Engineer: The target is the secreted protein Hcp: MANCGYMTIKSDKQGFMSNGCCTPESLGGKNQTSHADQIMVLAFTHNMANLDNARHATHQPVYITKHVDKSTPLLSQALANRDQIDCMIDFYRTSSRGTQEKFYTVEIRGGLIRELTQDMPHALLHSDGQPQEHLAISYRDIIWTHHAGSTNGYASWIADQ

The starting minibinder is: SNPEEQDMMLYRAFLARLTPEDRARISPYKRRIIMRHLKEVRRQVGEPVREVEVEVEVLEGGGFAIVFNINGERFGPTIIL

Analyst: Every structure and outcome here is a computed view of the interface, not a laboratory measurement.

Engineer: Binder R36, in helix 3, hydrogen-bonds to target Y63 and lies against it and H134. What does R36->F do to binding strength?

Analyst: Predicted strength increases, and this candidate becomes the incumbent. F36 keeps only target H134, while binder Y29 gains contacts with target L42 and Q132. A ring may suit the histidine and let the helix settle differently.

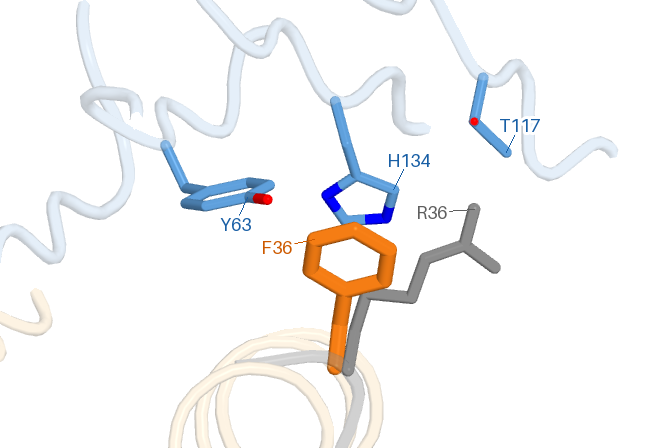
R36->F with target Y63, T117 and H134, showing the old side chain in gray, the new in orange and target residues in blue. Throughout, dashed lines are the polar contacts of just the one model drawn; the text counts only contacts that most of the models share.

Engineer: Also in helix 3, R32 forms a salt bridge with target D119, hydrogen-bonds to Q130's backbone and touches P121 and Q132. Binder Q44 meets target Q60. Is R32->K with Q44->S an upgrade?

Analyst: No, a large predicted downgrade. No reliable binding arrangement emerges. Lysine keeps the charge but may miss arginine's broader hydrogen bonding, though either mutation could be responsible.

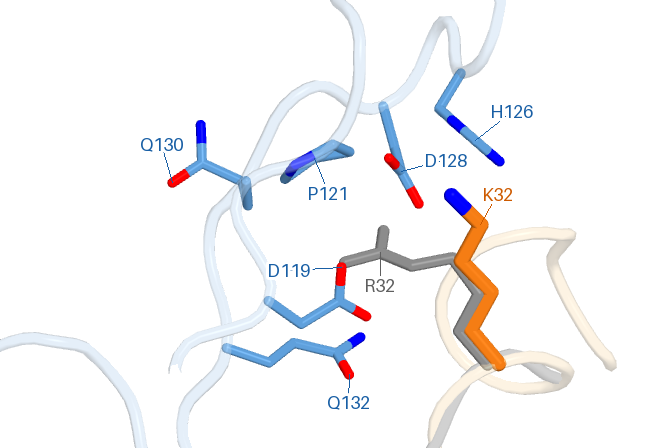
R32->K on the incumbent's pose, with target D119, P121, Q130 and Q132.

Engineer: Binder I80, in strand 4, grazes target L42 and A43. Terminal L81 touches target C4 and pairs backbones with L42. How does I80->Y with L81->I stack up?

Analyst: Far behind the incumbent in the predictions, with its placement uncertain. Added bulk or branching near the backbone might disturb the pairing.

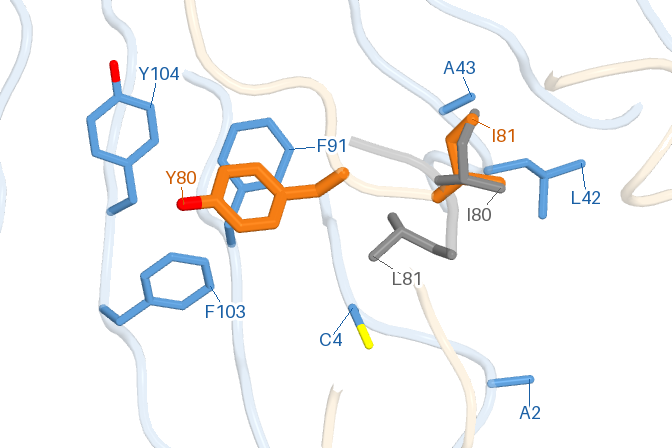
I80->Y and L81->I on the incumbent's pose, with target C4, L42 and A43.

Engineer: Binder A65 in strand 2 and E73 in strand 3 lack steady target contacts. Do A65->I and E73->R push affinity up or down?

Analyst: Up, as modelled, and both carry forward. I65 reaches target F103, binder I79 gains target Y104, and R73 only brushes target L51. Better hydrophobic packing is plausible, but the charge reversal may also contribute.

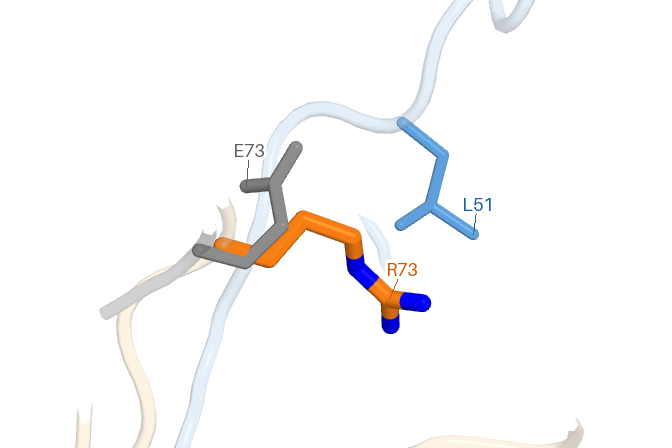
E73->R with target L51.

Engineer: Binder G63, in strand 2, skims target N3. What is the impact of G63->Q?

Analyst: Predicted binding strength decreases, so glycine stays. Q63 rests against target N3, which binder L81 loses. That displacement may outweigh new contacts from binder Y29 to target H67 and from L81 to target V41.

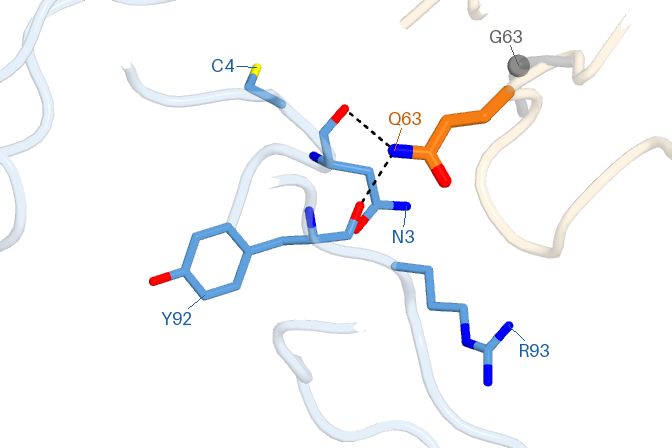
G63->Q with target N3, C4, Y92 and R93.

Engineer: In helix 3, I33 nestles against target L42, T65 and Q132. Binder loop residue P77 pairs backbones with target H46. Is I33->G with P77->L an upgrade?

Analyst: No, a steep computed downgrade, without a dependable pose. Glycine removes a hydrophobic side chain and leucine may loosen the loop, but their effects cannot be separated.

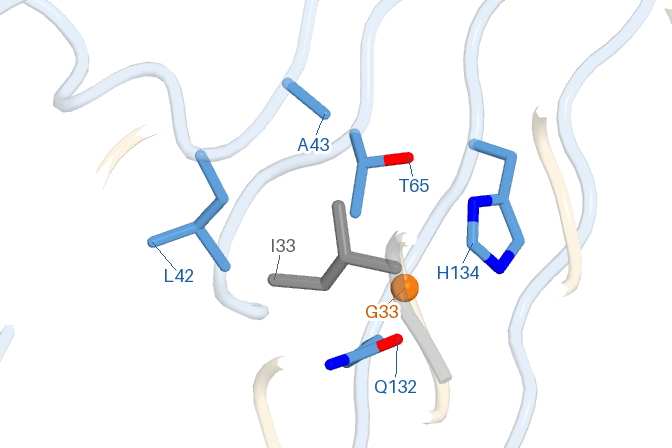
I33->G with target L42, T65 and Q132.

Engineer: Binder F75, in strand 3, lies against target N47. How does F75->V compare with the incumbent?

Analyst: Far behind on predicted binding, and no convincing complex forms. Valine may be too short to cover that asparagine, or the ring may support the binder's own fold.

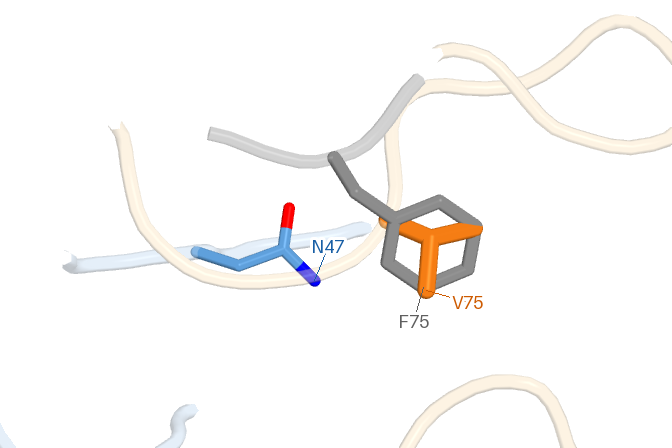
F75->V on the incumbent's pose, with target N47.

Engineer: Binder R32 now rests on target P121 and Q132, and P77 still bonds to target H46. Which way do R32->S and P77->Y move affinity?

Analyst: Sharply down, in the prediction. S32 hydrogen-bonds to target Q132, and Y77 touches target N47 but lacks the backbone bond. Binder Y29 loses its hold on target L42 and its bonds to P131 and Q132. The gains apparently cannot offset losses in both regions.

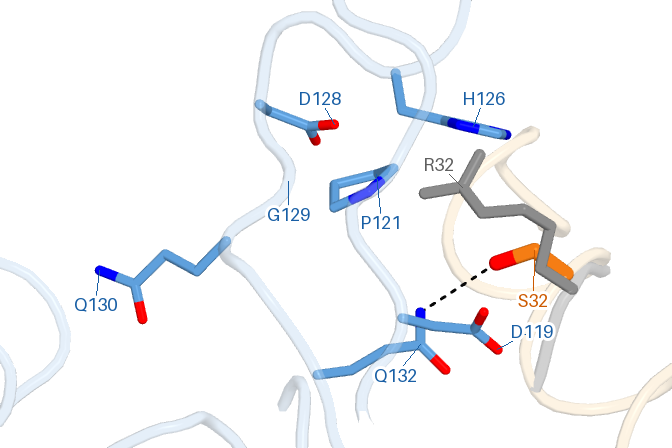
R32->S with target D119, P121 and Q132.

Engineer: Take that same arginine, against target P121 and Q132. How does R32->M alone affect binding?

Analyst: Expected strength decreases greatly. M32 keeps only target P121, and binder Y29 loses the same contacts again. A long nonpolar chain seems insufficient, suggesting that arginine's charged tip helps position this end of the helix.

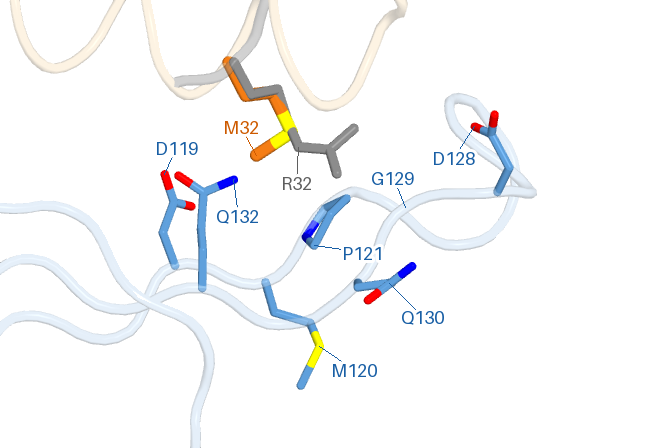
R32->M with target D119, P121 and Q132.

Engineer: Binder P77 pairs backbones with target H46. In strand 4, I79 does so with target F44 and sits among F44, F91 and Y104. Is P77->I with I79->Y an upgrade?

Analyst: No, a major predicted downgrade. Y79 keeps those contacts and adds target F103, but I77 loses the backbone bond. Binder I65 loses target F103, binder L81 loses target F91, and binder Y29 loses its bond to target P131. Tyrosine may crowd its neighbours, although losing proline could matter as much.

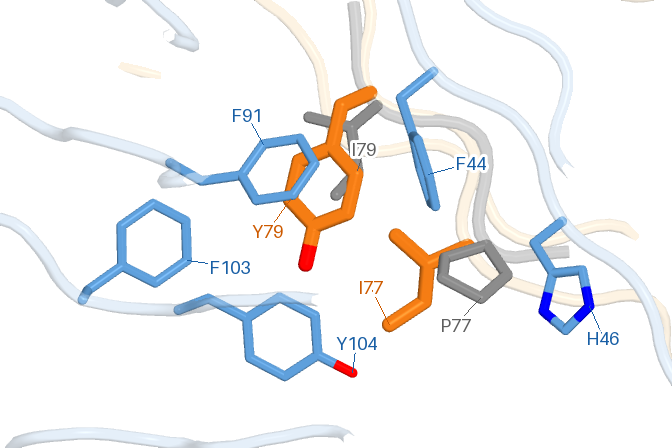
P77->I and I79->Y with target F44, H46, F91, F103 and Y104.

Engineer: Binder I33 touches target L42, T65 and Q132, while L59 in strand 1 meets target N3. Where does I33->Y with L59->S stand?

Analyst: Far behind the incumbent, as computed, with no trustworthy placement. Tyrosine may be too large for that spot, and serine may give up useful packing.

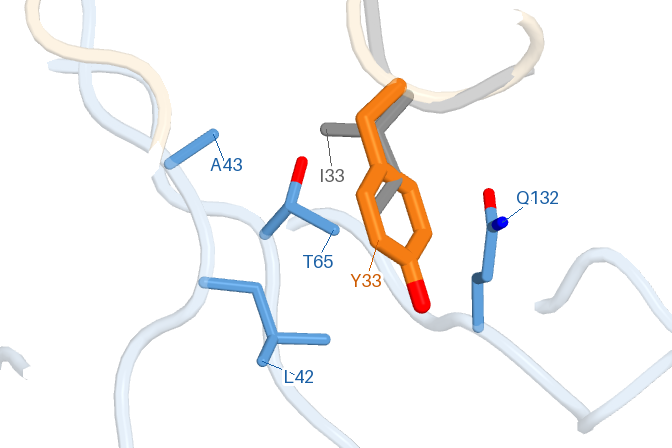
I33->Y on the incumbent's pose, with target L42, T65 and Q132.

Engineer: Binder loop residue G61 lightly contacts target M1, A2, N3 and T94, and P77 bonds to target H46. Do G61->H and P77->D raise or lower affinity?

Analyst: They lower predicted affinity greatly, leaving the pose unresolved. Histidine may not fit the turn, or aspartate may unsettle the backbone pairing.

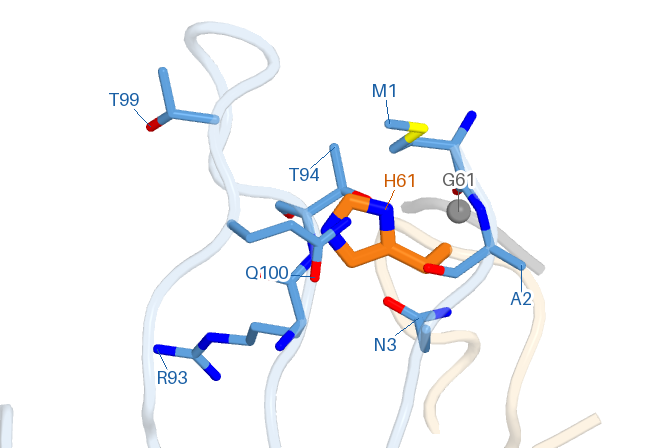
G61->H on the incumbent's pose, with target M1, A2, N3 and T94.

Engineer: G61 skims that same patch, while binder L81 touches target N3, C4, L42 and F91 and bonds to L42's backbone. What follows from G61->L with L81->S?

Analyst: Modelled binding strength falls steeply, and the binder finds no clear seat. Serine probably sacrifices hydrophobic packing, though leucine could also strain the loop.

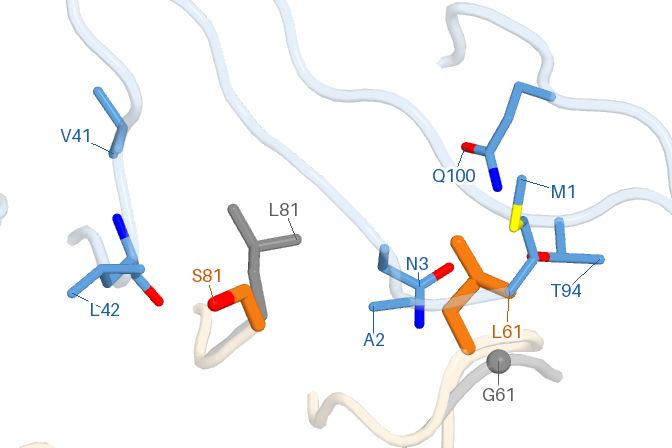
G61->L and L81->S on the incumbent's pose, with target N3, L42 and T94.

Engineer: Binder E40, in helix 3, leans on target Y63, and L59 on target N3. Is E40->W with L59->Y an upgrade?

Analyst: No, a large downgrade in the prediction, with no credible arrangement. The bulky rings may not fit, but there are no contacts to confirm that.

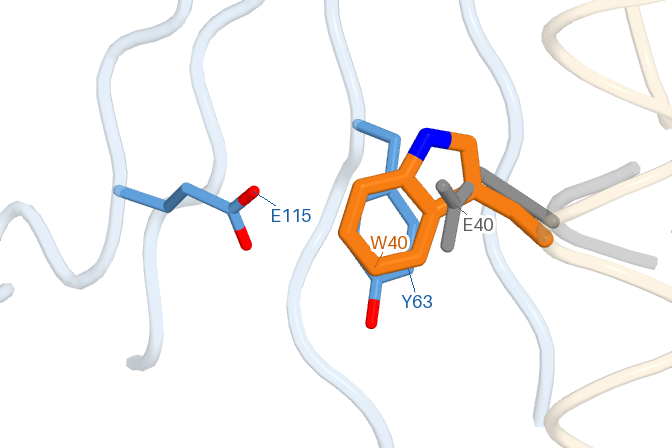
E40->W with target Y63 and E115.

Engineer: Binder P28, in helix 3, grazes target D128, and loop residue G76 hydrogen-bonds through its backbone to target N47. How does P28->V with G76->T stack up?

Analyst: Far behind on computed binding, and its position is uncertain. Proline and glycine both shape the backbone, so either replacement might distort the binding face.

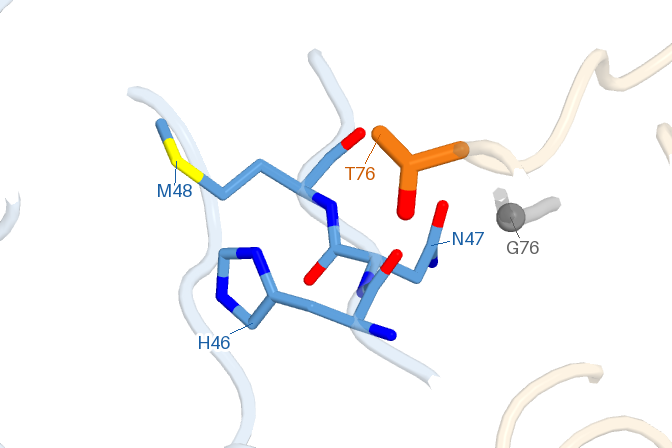
G76->T on the incumbent's pose, with target H46, N47 and M48.

Engineer: In helix 3, H37 touches target A43, F44, T45 and Y63 and hydrogen-bonds to T45 and T65. Binder Q44 meets target Q60. Do H37->M and Q44->R push affinity up or down?

Analyst: Far down, as predicted. M37 keeps the packing and extends it to target I64 and T65, but loses the hydrogen bonds. R44 bonds to target Q60 and Y63. Binder T78 gains packing against target T45, while P77 loses its bond to target H46. The threonines probably prefer a polar partner, though neither mutation is isolated.

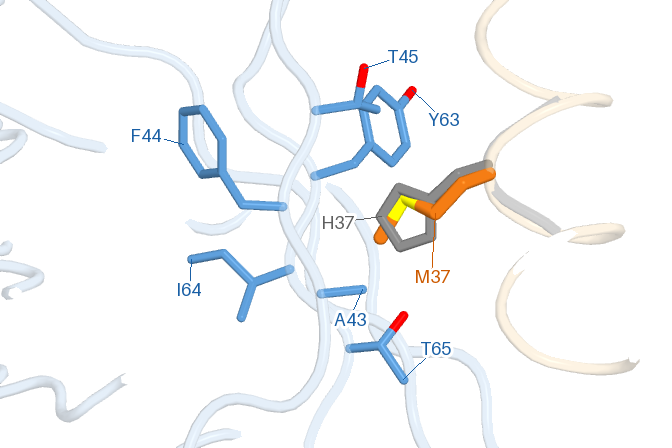
H37->M with target T45, Y63, I64 and T65.

Engineer: Which candidate is best overall?

Analyst: The one carrying R36->F, A65->I and E73->R, predicted to bind far better than the start, with a confidently modelled interface: SNPEEQDMMLYRAFLARLTPEDRARISPYKRRIIMFHLKEVRRQVGEPVREVEVEVEVLEGGGFIIVFNINGRRFGPTIIL

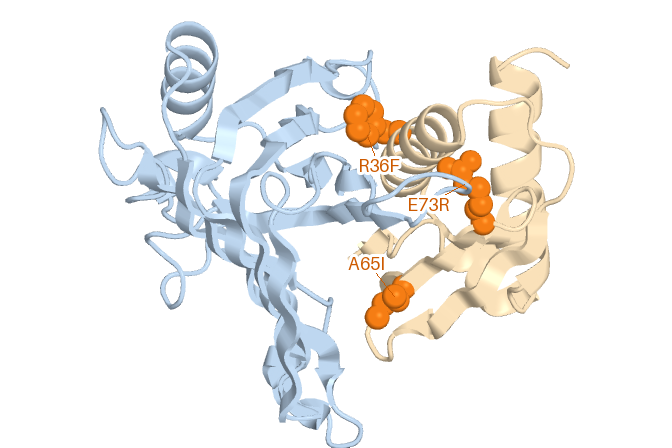
The final complex, with the target in pale blue, the binder in pale orange and side chains differing from the start as orange spheres.

Engineer: What does this target want from a binder?

Analyst: The predictions favor a helix and a strand gripping together. On the helix, binder Y29 and R32 engage the region around target Q132, and methionine is a poor substitute for that arginine. Binder I33 supplies a medium hydrophobic side chain at target L42, H37 supplies hydrogen bonds to target T45 and T65, and position 36 does better with phenylalanine than arginine beside target H134.

Along the strand and its flanks, binder P77, I79 and L81 pair backbones with target H46, F44 and L42. Aliphatic side chains at binder 65, 79 and 81 cover target F91, F103 and Y104, with I65 favored in combination with R73.

The predictions also favor keeping binder F75 large and G63 small. They argue against replacing the interface's prolines and glycines or crowding packed sites with bigger rings, though most of that evidence comes from paired mutations. Extra contacts seem a poor trade when they cost the backbone pairing.